Client: The target is a lipocalin-like domain-containing protein from Flavobacteriaceae, and the binder is a nanobody.

Target sequence: MKHILFLACILISVSAYSQTEKELIGKWHLIGFTTPEGNKKSIQEEFGTTEVYQIFYKDHVFVSTIGDEEYSGTWELKDNNKELEIETDDGPLRFHVVYADKKKRTISNGMLGTLEYVRAANE

Starting nanobody: QVQLVESGGGLVQSGDSLRLSCTASGRTLGLMIMGWYRQAPGKRRELVADITSEGKTLYADSVKGRFTISRDNTKDTVYLQMNSLKPEDTAVYYCNAQLIVVAAFYWGKGTQVTVSS

How does this design sit?

Consultant: All structures and outcomes here are computed, with no experiment behind them. Numbering is sequential along each chain. The binder's CDR1 loop lies against target Glu46, Phe47 and Glu69, while CDR2 gathers around target Met111. CDR3 spreads mostly hydrophobic side chains over the target's strands, reaching Ile66, Tyr71, Leu93 and Leu112.

Client: Taking that as the running best, what about binder Phe105 to His? The phenylalanine, in CDR3, rests on target Asp90 and Leu93.

Consultant: The predicted effect is neutral. Histidine leaves Leu93 but stays on Asp90, adding a hydrogen bond through its backbone, while binder Val102 loses its bond to target Ser64. The gains and losses may cancel.

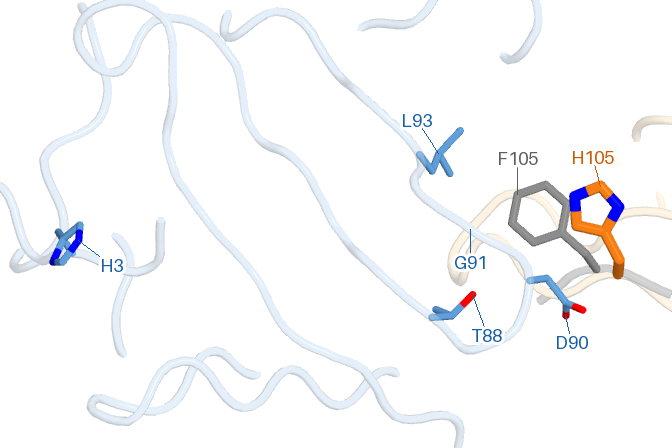
Phe105 to His near target Asp90 and Leu93, with the old side chain gray, the new one orange and target residues blue. The close-ups each come from a single predicted structure, whose polar contacts are dashed; only those that persist from model to model count as bonds in the text.

Client: How about Leu29 to Ser, Ser53 to Val and Leu99 to Ile? Leu29 contacts target Phe47, Ser53 grazes target Glu46, and Leu99 lies on target Ile66 and Tyr71.

Consultant: This design ranks about level. Ser29 hydrogen-bonds to the Phe47 backbone, Val53 finds no lasting partner, and Ile99 moves onto Phe47, perhaps replacing the cover that Leu29 gave it.

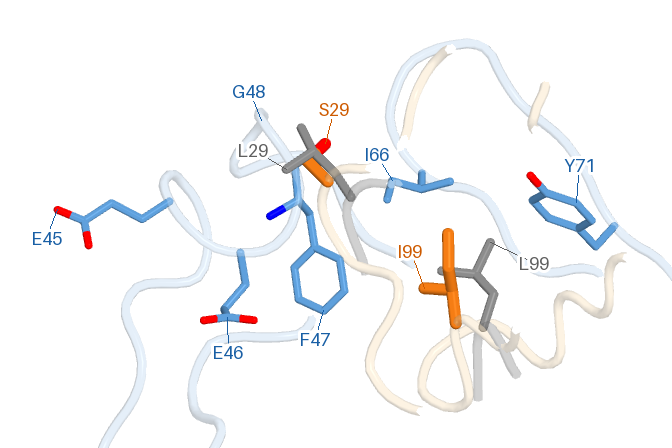
Leu29 to Ser and Leu99 to Ile, with target Phe47, Ile66 and Tyr71.

Client: Take Arg27 to Leu, Gly30 to Val and Glu54 to Tyr. Arg27 and Glu54 form salt bridges with target Glu69 and Lys41, and Gly30 makes a backbone hydrogen bond with target Glu46.

Consultant: Together they are expected to hurt, and no reliable pose emerges. Removing both charge pairs could be responsible, as could restricting a flexible glycine, but these causes can't be separated.

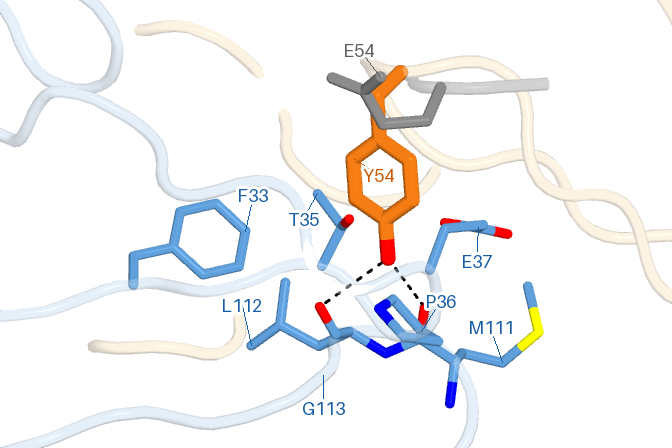
Glu54 to Tyr, with target Thr35, Pro36 and Glu37.

Client: What about Asp50 to Asn, Leu99 to Phe and Phe105 to Met? Asp50 only brushes target Met111, Leu99 contacts target Ile66 and Tyr71, and Phe105 contacts target Asp90 and Leu93.

Consultant: The ranking hardly moves, though the pose shifts. Asn50 and Met105 keep their predecessors' partners, and Phe99 lies on Ile66 and target Phe47. Positions 99 and 105 seem to tolerate some exchange of hydrophobic side chains.

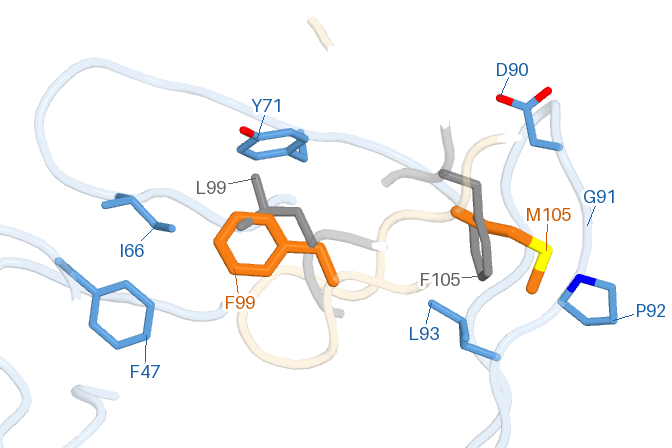
Phe105 to Met and Leu99 to Phe, with target Phe47, Ile66, Asp90 and Leu93.

Client: Consider Leu29 to Ile, Asn96 to Ser and Val101 to Ile. Leu29 touches target Phe47, Asn96 has no stable target contact, and Val101 sits against target Phe47 and Leu115.

Consultant: The predicted effect is negative, with no trustworthy placement of the binder. An extra carbon at 101 might crowd a snug site, though either companion mutation could be the cause.

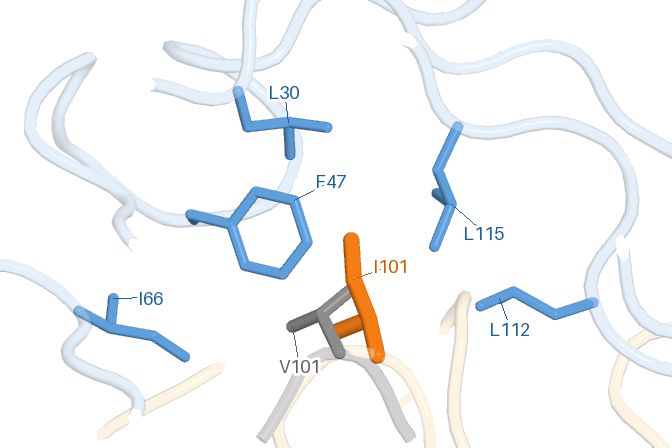
Val101 to Ile, with target Phe47, Leu112 and Leu115.

Client: And Thr28 to Tyr? That CDR1 threonine has no consistent contact with the target.

Consultant: It ranks higher and becomes the running best. Tyrosine lies against target Phe47, Ile66 and Glu69, and hydrogen-bonds to Glu69. Binder Leu31 also settles onto target Phe33, Glu46 and Phe47, while binder Arg27 and Leu29 give up some contacts. A ring with a polar tip probably suits this hydrophobic patch bordered by an acid.

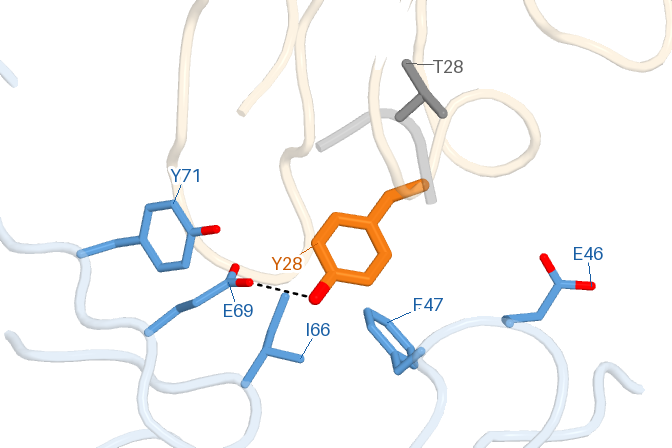
Thr28 to Tyr, with target Phe47, Ile66 and Glu69.

Client: With Tyr28 in place, what does Ile33 to Tyr do? The isoleucine leans on target Met111.

Consultant: It is expected neither to help nor to hurt. The ring reaches target Leu112 as well, but binder Thr52 and Lys56 lose their packing on Met111. The extra bulk seems just to redistribute contacts.

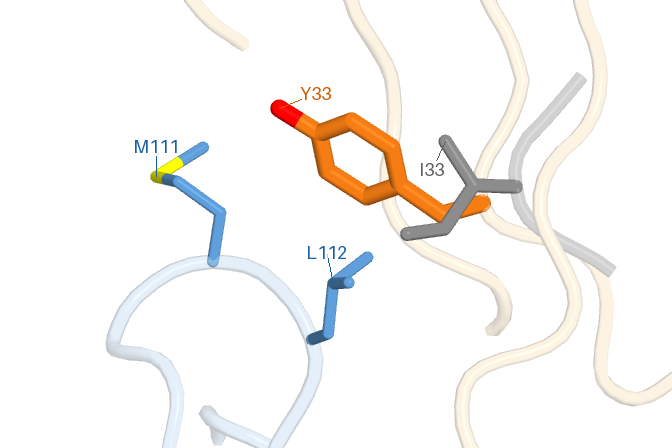
Ile33 to Tyr, with target Met111 and Leu112.

Client: What about Thr52 to Asn, in CDR2? The threonine also rests on target Met111.

Consultant: The predicted effect is positive, so Asn52 joins the running best. It hydrogen-bonds to the Met111 backbone, and binder Glu54 gains contact with target Glu37. Loops often leave backbone groups available, and the amide likely reaches one that threonine does not.

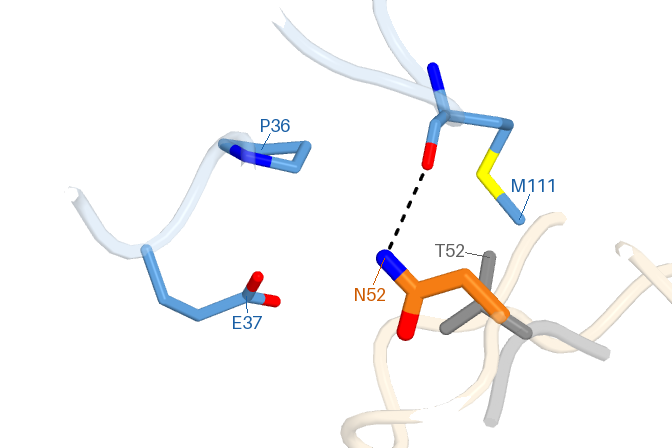
Thr52 to Asn, with target Pro36, Glu37 and Met111.

Client: How does Gln98 to Met fare? The glutamine just skims target Leu93.

Consultant: It ranks about the same. Methionine is equally peripheral, so its more hydrophobic side chain probably has little to bury.

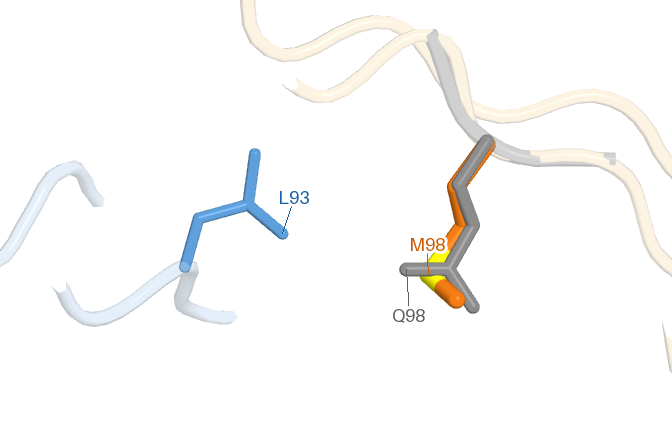
Gln98 to Met, with target Leu93.

Client: Take Tyr28 to Leu, Gly30 to Asp and Ile51 to Pro. Tyr28 engages target Phe47, Ile66 and Glu69, while Gly30 and Ile51 lightly touch target Glu46 and Met111, respectively.

Consultant: That design ranks far lower and has no dependable pose. Leucine lacks the tyrosine's hydroxyl, aspartate brings negative charge toward Glu46, and proline may distort the start of CDR2. Any of these could contribute.

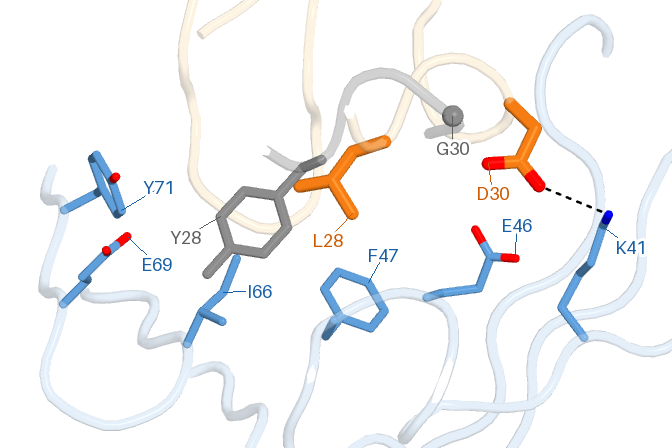
Tyr28 to Leu and Gly30 to Asp, with target Glu46, Phe47, Ile66 and Glu69.

Client: What of Asn52 to Met, Leu99 to Ile and Phe105 to Ile? Asn52 bonds to the target's Met111 backbone, Leu99 now only grazes target Ile66, and Phe105 lies on target Asp90 and Leu93.

Consultant: They are expected to hurt badly. Met52 contacts Met111 and target Leu112 without the hydrogen bond, and binder Glu54 loses hold of target Thr35. Ile99 has no lasting contact, while Ile105 keeps the old partners and adds target Gly91. Since 99 and 105 tolerate other changes, losing Asn52 is the leading suspect, though it isn't isolated.

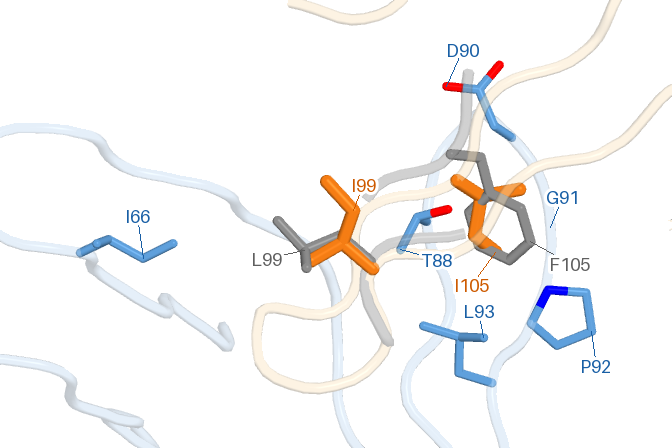
Phe105 to Ile and Leu99 to Ile, with target Ile66, Asp90, Gly91 and Leu93.

Client: And Leu58 to Ile? The leucine sits against target Met111.

Consultant: There is no real predicted change. Isoleucine touches the same methionine, which apparently accepts either shape.

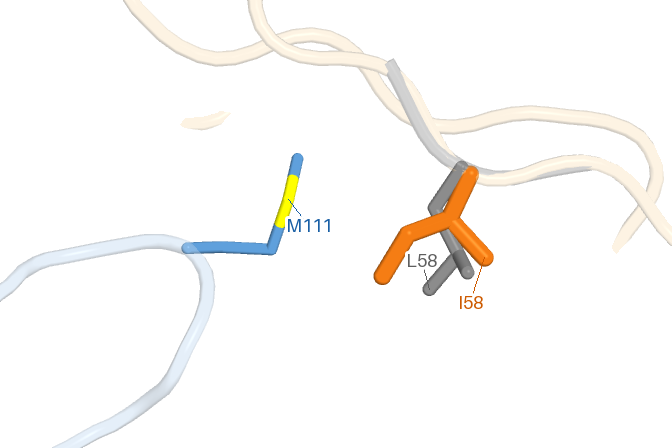
Leu58 to Ile, with target Met111.

Client: How about Tyr28 to Lys? The tyrosine covers target Phe47 and Ile66 and bonds to target Glu69.

Consultant: It ranks lower. Lysine forms no salt bridge with Glu69 and merely brushes target Glu45. A complementary charge seems a poor substitute for a ring that covers the patch.

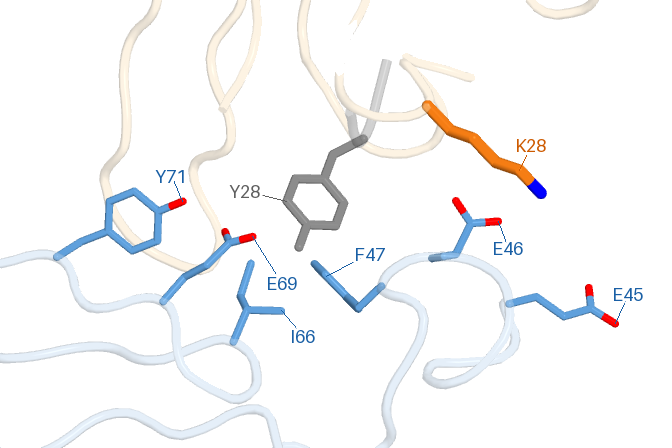
Tyr28 to Lys, with target Glu45, Phe47, Ile66 and Glu69.

Client: Consider Leu31 to Ile, Ile33 to Val and Leu58 to Ile. Leu31 contacts target Phe33, Glu46 and Phe47. The other two contact target Met111, and Ile33 now reaches target Leu112 too.

Consultant: This set is expected to help, and all three enter the running best. Ile31 and Ile58 keep the same partners, and Val33 keeps only Met111, so the contacts don't explain the gain. Ile58 alone is neutral, which hints at a better fit at 31 or 33 without crediting either.

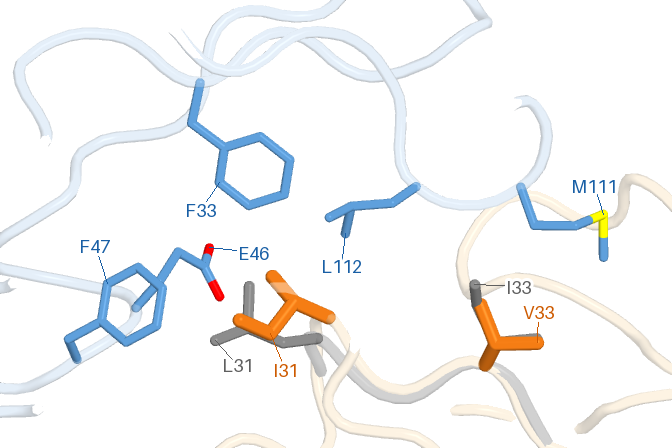
Leu31 to Ile and Ile33 to Val, with target Phe33, Glu46, Phe47, Met111 and Leu112.

Client: What happens with Tyr28 to Thr, the starting residue? The tyrosine still holds target Phe47, Ile66 and Glu69.

Consultant: The predicted effect is strongly negative. Threonine makes no stable target contact, and over in CDR3, binder Ile100 loses target Asn109. This single mutation suggests that the improved design still depends heavily on the tyrosine's reach.

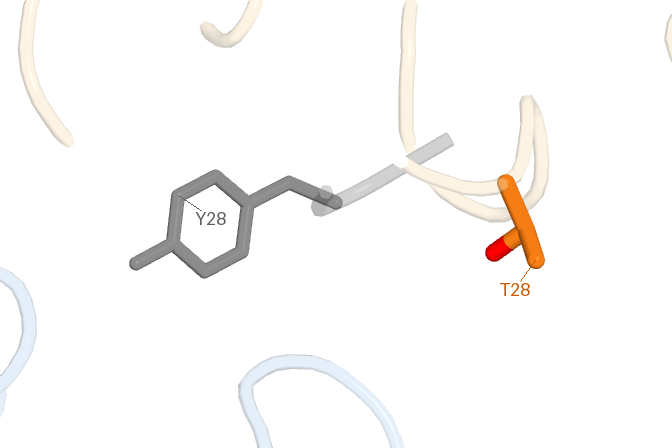
Tyr28 to Thr, with the old binder laid onto the new pose and no target residue close enough to be drawn.

Client: Suppose Tyr28 to Thr comes with Lys56 to Arg and Ile58 to Leu. Besides the tyrosine's contacts, Lys56 bonds to the target's Gly110 backbone, and both it and Ile58 touch target Met111.

Consultant: The design ranks far lower. Arg56 stays on Met111 and trades the backbone bond for a salt bridge with target Glu37, while Thr28 and Leu58 have no lasting partners. Losing the tyrosine could account for the drop, so the arginine's own effect is unclear.

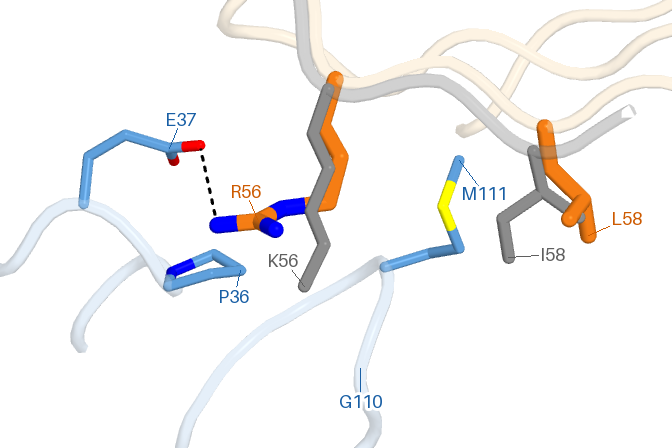
Lys56 to Arg and Ile58 to Leu, with target Glu37, Gly110 and Met111.

Client: What about Tyr28 to Leu, Val33 to Pro and Val102 to Ile? Tyr28 spans target Phe47, Ile66 and Glu69, and Val33 touches target Met111. Val102 lies on target Ser64, Ile66 and Tyr71, with a backbone hydrogen bond to Ser64.

Consultant: These are expected to hurt a great deal. Pro33 and Ile102 preserve the old contacts, but Leu28 retains only Phe47. That fits the other losses on replacing the tyrosine, although proline could also strain the backbone.

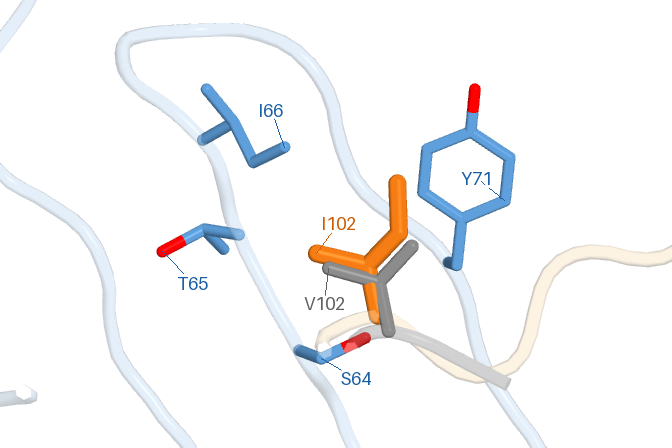
Val102 to Ile, with target Ser64, Ile66 and Tyr71.

Client: And Ile100 to Phe? The isoleucine nestles against target Phe95, Asn109 and Leu112.

Consultant: The predicted effect is negative. Phenylalanine keeps Asn109 and Leu112 but contacts target Leu93 in place of Phe95. The larger, flat ring probably fits this spot less well than a compact branched chain.

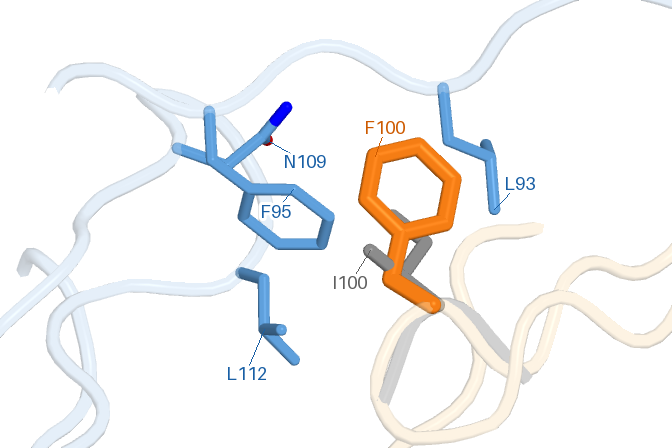
Ile100 to Phe, with target Leu93, Phe95, Asn109 and Leu112.

Client: Which design is best overall?

Consultant: The one carrying Thr28 to Tyr, Leu31 to Ile, Ile33 to Val, Thr52 to Asn and Leu58 to Ile. It ranks far higher than the start, and its interface is predicted with confidence.

Final nanobody: QVQLVESGGGLVQSGDSLRLSCTASGRYLGIMVMGWYRQAPGKRRELVADINSEGKTIYADSVKGRFTISRDNTKDTVYLQMNSLKPEDTAVYYCNAQLIVVAAFYWGKGTQVTVSS

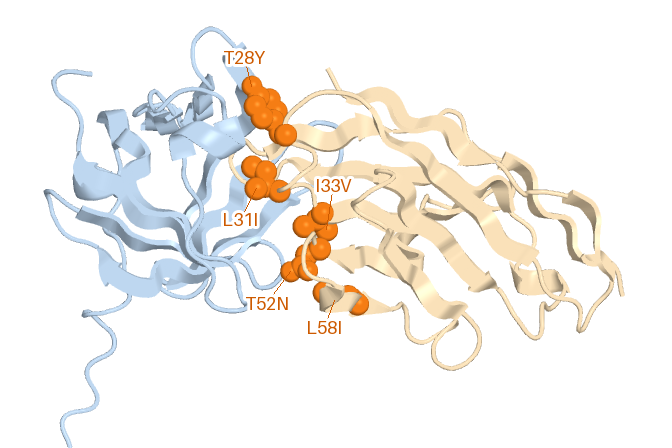
The whole final complex, with the target pale blue, the binder pale orange and the side chains that differ from the start as orange spheres.

Client: So what does this target want from a binder?

Consultant: The predictions most clearly favor tyrosine at binder position 28, covering target Phe47 and Ile66 and bonding to Glu69. Around target Met111, they favor Asn52 for its bond to the backbone, with Val33, Lys56 and Ile58 alongside. Ile31 lies on target Phe33 and Phe47, though its support, like that of Val33 and Ile58, comes only from their combination.

In CDR3, the favored design sets compact hydrophobic side chains against the target: Ile100 on Phe95 and Leu112, Val101 on Phe47 and Leu115, and Val102 on Ile66 and Tyr71. Binder positions 98, 99 and 105 appear more forgiving.

The predictions argue against threonine or lysine at 28 and phenylalanine at 100. With less certainty, since these come only in combinations, they also disfavor leucine at 28, methionine at 52 and proline at 33 or 51.